Changes to a minibinder against a PemK/MazF family toxin

The target is a type II toxin-antitoxin system PemK/MazF family toxin from Bacillales.

Target sequence: MGNPEEKIGKVCTSLEKYFDARAGKVRVKRRPVLIIGHEDDYESPTNIDFEILPISTMKKMKPHEKYDIPLEADLYKNVGLNEKSYIRAHKTTWNHIKHMGIEKPIGDLKDVDNEIFRKAVLLNETWVTSRTNKELNPEENSED

Starting binder sequence: MAREYTEEEKRVVARKLRELGTPQAKHFLSVLRVFKRKGDIEKGNAMVAVVLRRYPGFLDDLQ

A model of the two together, with the target as the first chain:
Amino acid sequence: MGNPEEKIGKVCTSLEKYFDARAGKVRVKRRPVLIIGHEDDYESPTNIDFEILPISTMKKMKPHEKYDIPLEADLYKNVGLNEKSYIRAHKTTWNHIKHMGIEKPIGDLKDVDNEIFRKAVLLNETWVTSRTNKELNPEENSED
Amino acid sequence: MAREYTEEEKRVVARKLRELGTPQAKHFLSVLRVFKRKGDIEKGNAMVAVVLRRYPGFLDDLQ
């Protein structure tokens, strides 16, 4: 694997664990994700985690007005998706390269629409830091 | 105010959070990365202190 920085902004598949209430157990499914970062201090290109935002069609729930960024018809097709989808900027997580299709990306959002990519990164930073205010300032309950 | 943490201490904290892999640990990783990327040393150190209060044994192996 080459420079992990080159993967930033690409869309690929990622394995997601979820609890299947009907089966009463944890299951795994594959979902599209936007790559927004990588582990800074990795020791090898095969043992590295990537920071990701999930991409979802959101057919059964209302998108969040601020943090769910729509990928409209001409955009979602150009990043390898089959239907209108949303980048969920407030649902960041990390996953290991072994559980991701990082070497076979389905699209490159940063290349196709850098403004939408930058918006996703900025909204994620806003969400992540807003969640830490109580922990860093226990006497305050502030919004930013 | 949190003390200053060395780069080695920060690397160990990040590695322990990665190994733990819970949703809360992943959140802490994202916060630390944001403050590191912004160069906010004071908030980065404060956040390390928050992590260590939640997981007090993370630095036990250093020495």

All structures and outcomes here come from a predictive model, not from measurement, and real binding may differ.

Step 1. R33I+K43R is expected to hurt badly, so the starting design remains the incumbent. In the binder's second helix, Arg33 forms a salt bridge with target Glu51 and lies against Gly37 and Trp94; isoleucine keeps only the Trp94 contact. Binder Lys26 and Ser30 also lose hydrogen bonding to Trp94. Position 43, in the third helix, only grazes target Leu136 with either side chain. R33I is therefore the likelier cause, though the pair does not isolate it.

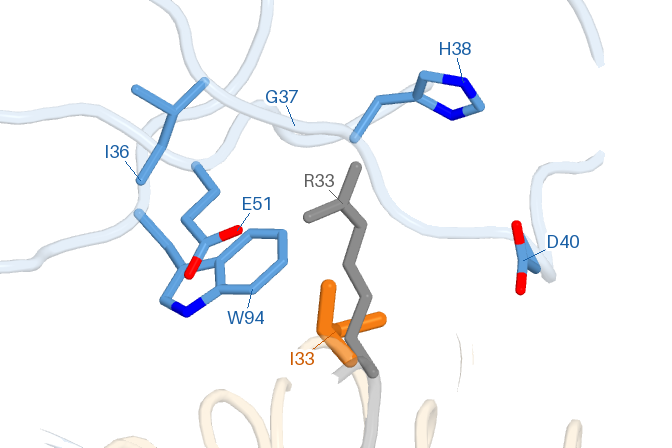
R33I near target Gly37, Glu51 and Trp94, with the old side chain in gray, the new one in orange and target residues in blue. The close-ups each come from a single predicted structure, whose polar contacts are dashed; the text follows the consensus of the predictions, so the two can differ.

Step 2. V34I gives a better predicted binder and becomes the incumbent. Valine at this second-helix position touches target Glu125, while isoleucine also reaches Val128 and Thr129. The extra methyl group probably fills spare room along that target helix and buries more nonpolar surface.

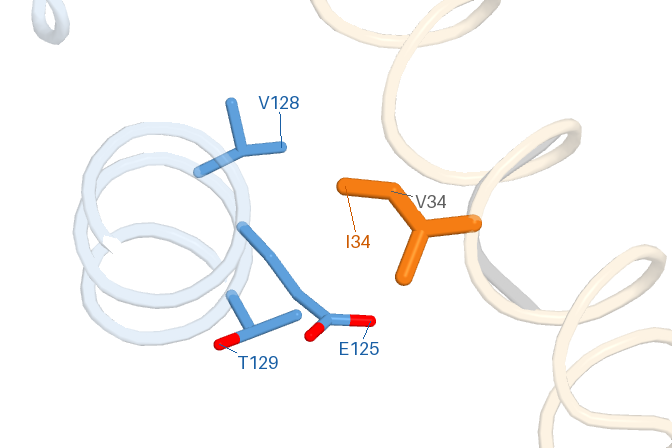
V34I beside target Glu125, Val128 and Thr129.

Step 3. For V31I, the predicted effect is strongly negative, and the change is dropped. Either side chain, one turn from binder Ile34, rests against target Val128 and Thr132, but with isoleucine, binder Phe35 loses contact with target Thr129. The site may already be full, so that added bulk pushes the helices apart.

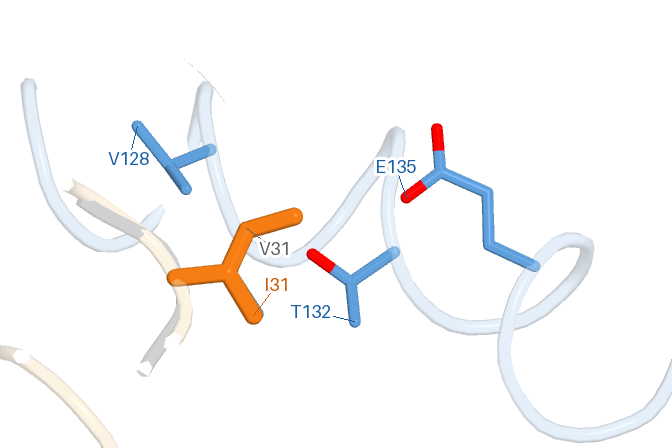
V31I beside target Val128, Thr132 and Glu135.

Step 4. R33K makes little predicted difference, and the incumbent keeps arginine. Lysine gives up target Glu51 and Trp94 for a salt bridge with Asp40 and a hydrogen bond to the His38 backbone. Binder Arg11 also loses its salt bridge with target Asp41. This acidic region seems to offer a long, positive side chain alternative partners of similar value.

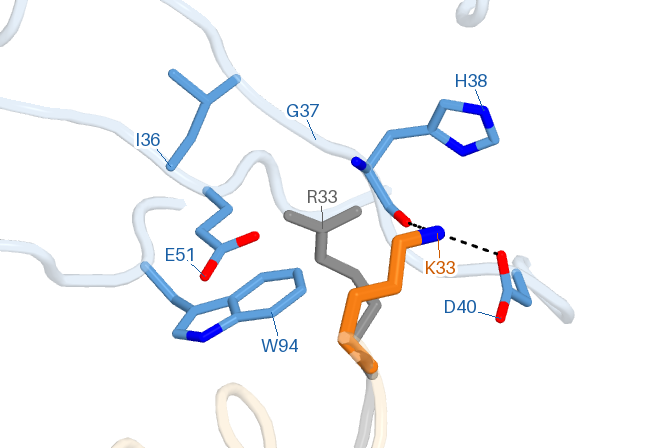
R33K among target His38, Asp40, Glu51 and Trp94.

Step 5. S30W+I34Y is a far poorer predicted binder and is set aside. In the incumbent, Ser30 hydrogen bonds to target Glu51 and Trp94, and Ile34 fits against Glu125, Val128 and Thr129. The variant cannot be placed reliably on the target, so its contacts are unknown. Large rings plausibly overcrowd the middle of the interface, but neither change can be blamed alone.

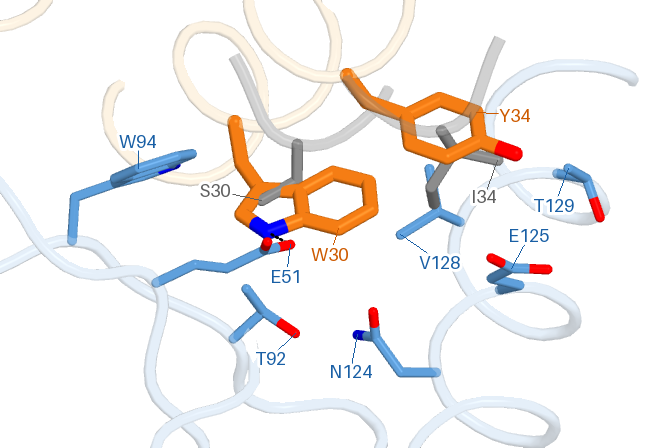
S30W+I34Y with target Glu51, Trp94, Glu125, Val128 and Thr129.

Step 6. The predicted effect of L29S+M47Y is neutral, and neither change is kept. Serine, like leucine, touches target Trp94. In the binder's third helix, Tyr47 retains methionine's contact with target Leu136 and adds packing and a hydrogen bond with Glu135. Elsewhere, binder Val50 gains target Leu136, while binder Phe35 loses target Thr129. These gains and losses may cancel, or each may matter little.

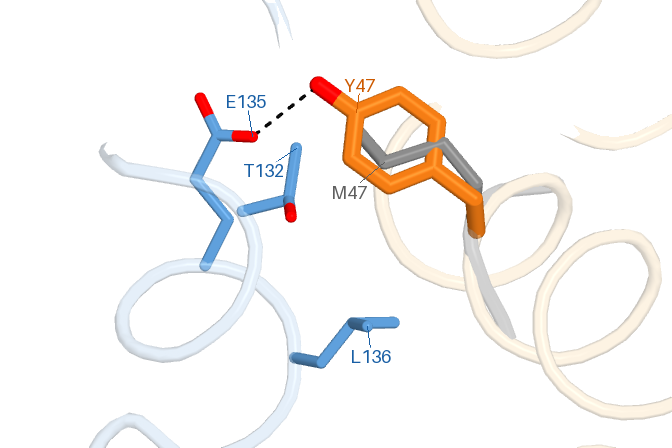
M47Y beside target Thr132, Glu135 and Leu136.

Step 7. H27E is expected to hurt, and the incumbent stands. His27, in the binder's second helix, lies against target Arg131 and hydrogen bonds to it. Glutamate replaces this with a salt bridge to the same arginine. Although the charges match, an ion pair must compete with water and may not repay the lost packing of the ring.

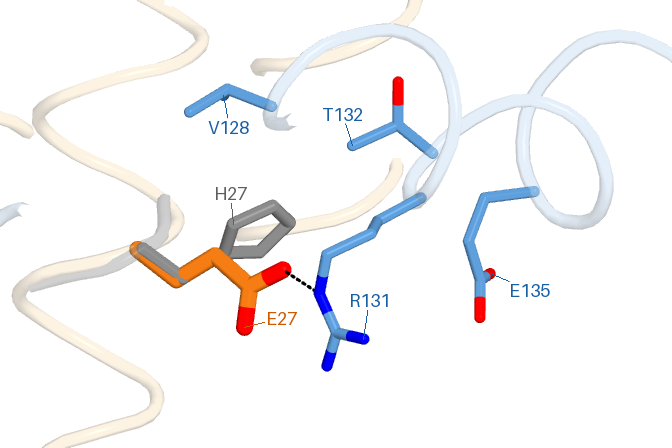
H27E near target Arg131 and Glu135.

Step 8. K36R leaves predicted binding about level, so lysine stays. Both side chains reach from the binder's second helix to form a salt bridge with Asp40 in a target loop. The positive charge appears to matter more than the group that carries it.

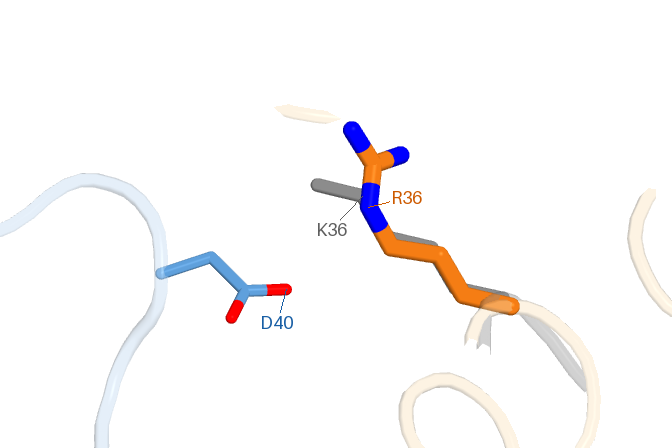
K36R facing target Asp40.

Step 9. With R33N, the design is a poorer predicted binder and is not retained. Asparagine still touches target Trp94, but it is short and neutral, and the salt bridge with Glu51 disappears. The backbone of binder Lys26 also loses its hydrogen bond to Trp94. Taken with the isoleucine and lysine variants, this suggests that position 33 needs reach and a positive charge.

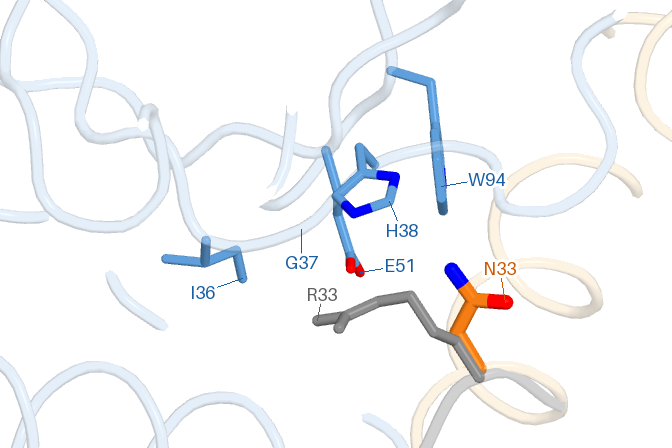
R33N near target Glu51 and Trp94.

Step 10. V31A is expected to help, and it joins V34I in the incumbent. Alanine only brushes target Val128 and Thr132, where valine sits firmly, but binder Phe35 now reaches Thr132. Given the large penalty for isoleucine here, a reasonable inference is that a small residue lets the surrounding helix settle against the target.

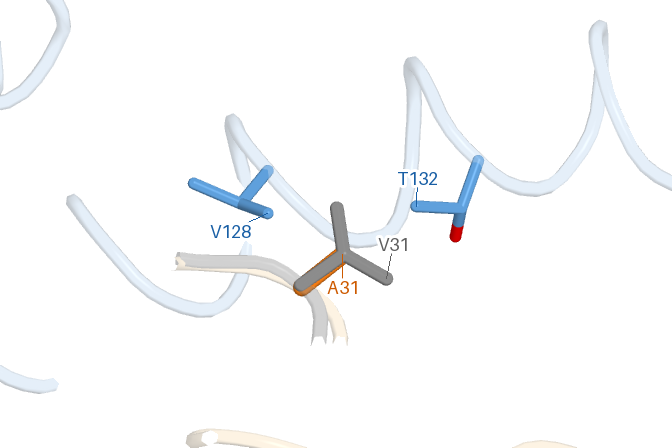
V31A facing target Val128 and Thr132.

Step 11. H27F is expected neither to help nor to hurt, and histidine remains. Phenylalanine gives up hydrogen bonds to target Arg131 and Glu135 but spreads across Val128, Arg131 and Thr132, while binder Ser30 loses touch with Val128. Broader ring packing seems to compensate for the missing polar contacts.

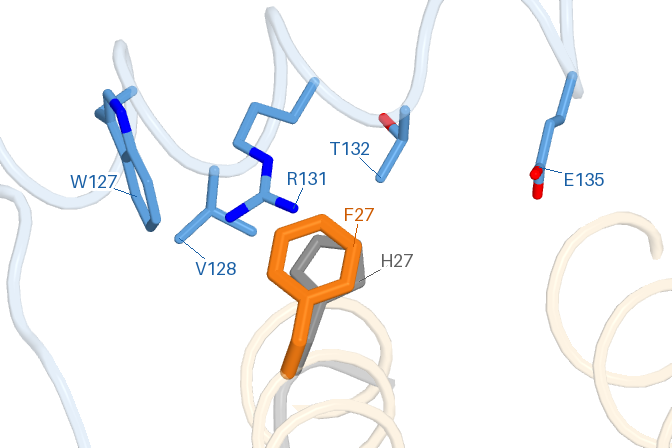
H27F among target Val128, Arg131, Thr132 and Glu135.

Step 12. R11K+K36E has a negative predicted effect and is discarded. In the binder's first helix, Arg11 forms a salt bridge with target Asp41, which the shorter lysine scarcely reaches. At position 36, glutamate turns the salt bridge with target Asp40 into a close approach of like charges. Binder Arg33 picks up target His38 and Asp40, apparently without making up the loss. Either change could be responsible.

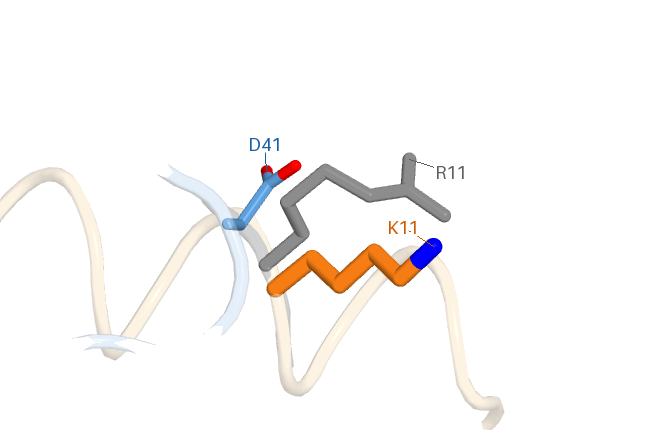
R11K facing target Asp41.

Step 13. I34V yields a comparable predicted binder, so the incumbent keeps isoleucine. Both side chains now contact target Glu125 and Val128; with Ala31 in the binder, Ile34 no longer has the Thr129 contact seen in step 2. This may be why its earlier advantage fades, and it suggests that the value of a side chain depends on its neighbours.

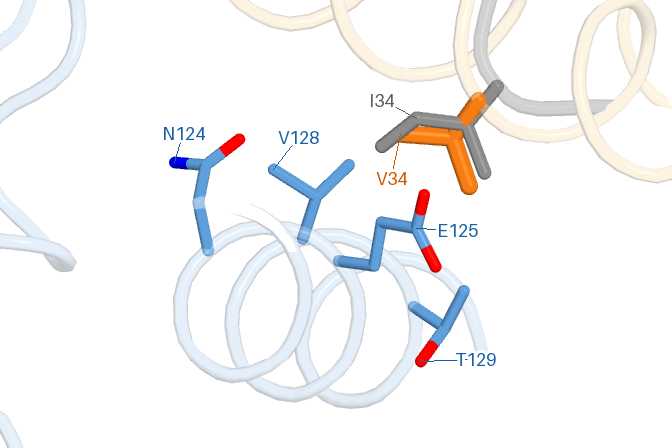
I34V beside target Glu125, Val128 and Thr129.

Step 14. The predicted effect of K26M is negative, and lysine is retained. Lys26, in the binder's second helix, lies along target Trp94 and makes hydrogen bonds with it that involve the backbone of each residue. Methionine preserves only the packing. A nonpolar chain of similar length seems unable to hold this part of the helix in the same register with the target strand.

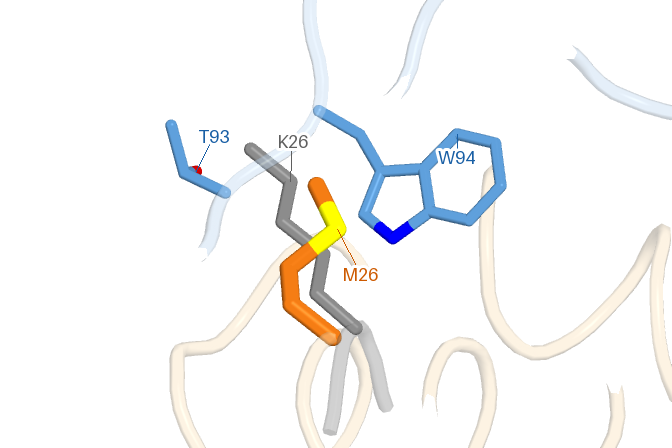
K26M beside target Thr93 and Trp94.

Step 15. K36E alone makes a poorer predicted binder, leaving the incumbent in place. Glutamate again puts a negative charge by target Asp40 where lysine forms a salt bridge. Binder Arg33 gains a hydrogen bond to the target His38 backbone, but binder His27 and Phe35 lose target Glu135 and Thr132, respectively. The charge reversal is thus enough to hurt without R11K, probably through repulsion, while the effect of R11K alone remains unknown.

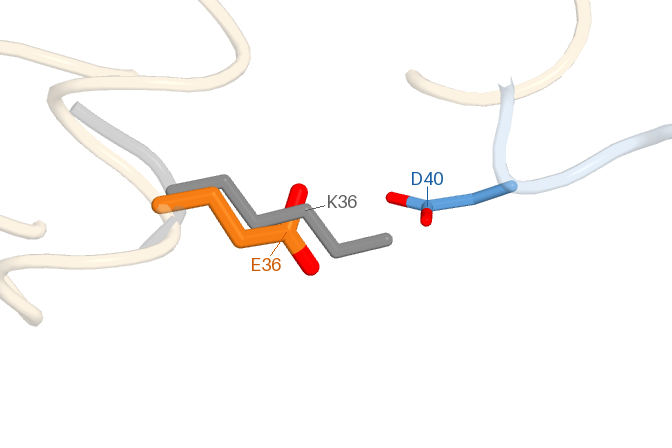
K36E facing target Asp40.

Step 16. L32K has essentially no predicted effect and is not carried forward. Although it sits in the second helix, position 32 makes no consistent target contact with either side chain. Nearby, binder His27 trades hydrogen bonds with target Arg131 and Glu135 for one with Thr132. Binder His27 and Ala31 gain packing, and Met47 loses target Leu136. These indirect shifts appear to balance.

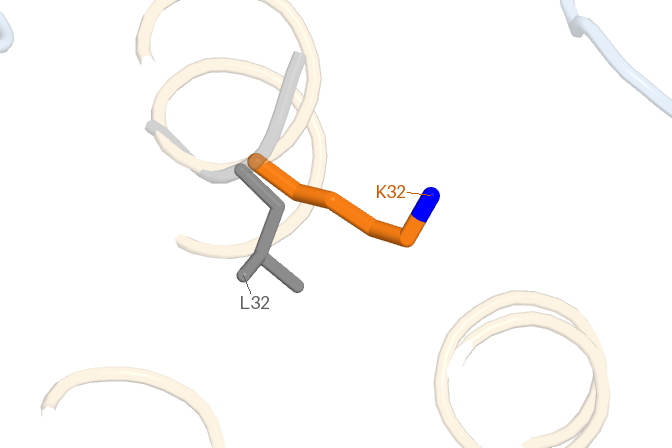
L32K, with no target residue near enough to be drawn.

Step 17. H27Q is expected to hurt, so histidine stays. Glutamine only skims target Val128 and Arg131, without histidine's hydrogen bonds to Arg131 and Glu135, and binder Phe35 loses target Thr132. With glutamate also unfavorable and phenylalanine tolerated, a flat ring against Arg131 looks like the useful feature at this position.

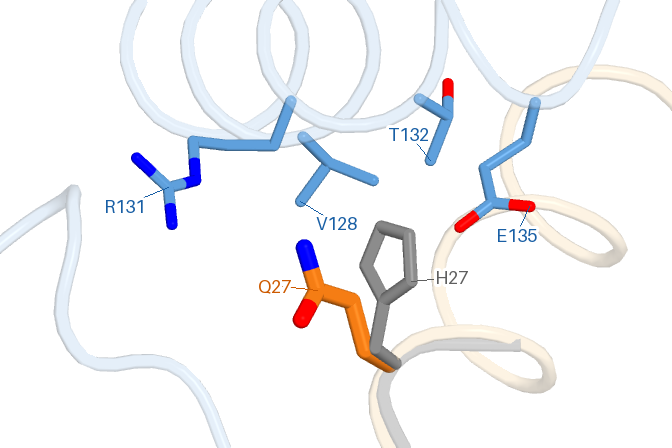
H27Q among target Val128, Arg131, Thr132 and Glu135.

Step 18. For F28Y+L29R, the predicted effect is positive, and both changes enter the incumbent. In the binder's second helix, Phe28 hardly meets target Glu135, whereas tyrosine rests against it and adds a hydrogen bond. Arg29 keeps leucine's contact with target Trp94 and forms salt bridges with Glu39 and Asp49. Binder His27 gains target Val128 but loses its bond to Glu135, and binder Phe35 loses target Thr132. Both new side chains suit their acidic surroundings, and their contributions cannot be separated.

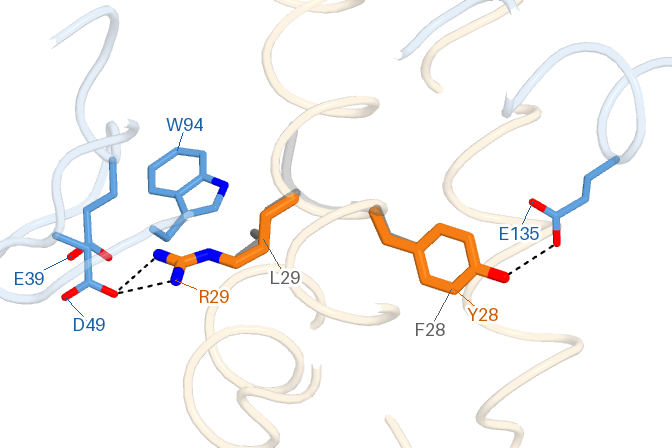
F28Y+L29R with target Glu39, Asp49, Trp94 and Glu135.

The best design overall carries F28Y+L29R+V31A+V34I. It is a far better predicted binder than the start, and its interface is modelled with confidence.

Final binder sequence: MAREYTEEEKRVVARKLRELGTPQAKHYRSALRIFKRKGDIEKGNAMVAVVLRRYPGFLDDLQ

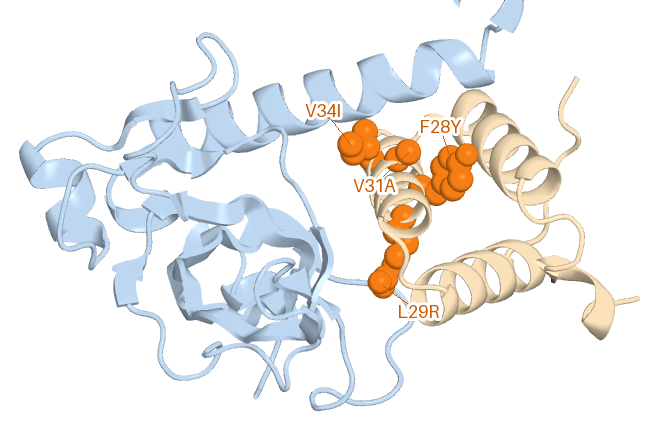
The whole final complex, with the target in pale blue, the binder in pale orange and the side chains that differ from the start as orange spheres.

For this target, the predictions favor a binder whose second helix carries most of the interface and presents positive charge to the acidic region around target Trp94. Binder Arg29 pairs with target Glu39 and Asp49, Arg33 with Glu51, and Lys36 with Asp40; either lysine or arginine serves at 33 and 36. From the first helix, Arg11 and Arg18 add salt bridges with target Asp41 and Glu39. Trp94 itself is held by hydrogen bonds from binder Lys26 and Ser30.

Along the target helix from Glu125 to Leu136, the predictions favor a close fit: on the binder, a ring at 27, a small residue at 31, and isoleucine or valine at 34, with nonpolar Phe35, Met47 and Val50 covering target Leu136. Binder Tyr28 offers a hydrogen bond to target Glu135, though its benefit is seen only together with Arg29. The changes predicted to be worth avoiding are an acid at 36, loss of the positive charge at 26 or 33, glutamate or glutamine at 27, extra bulk at 31, and large aromatic residues at 30 and 34 together.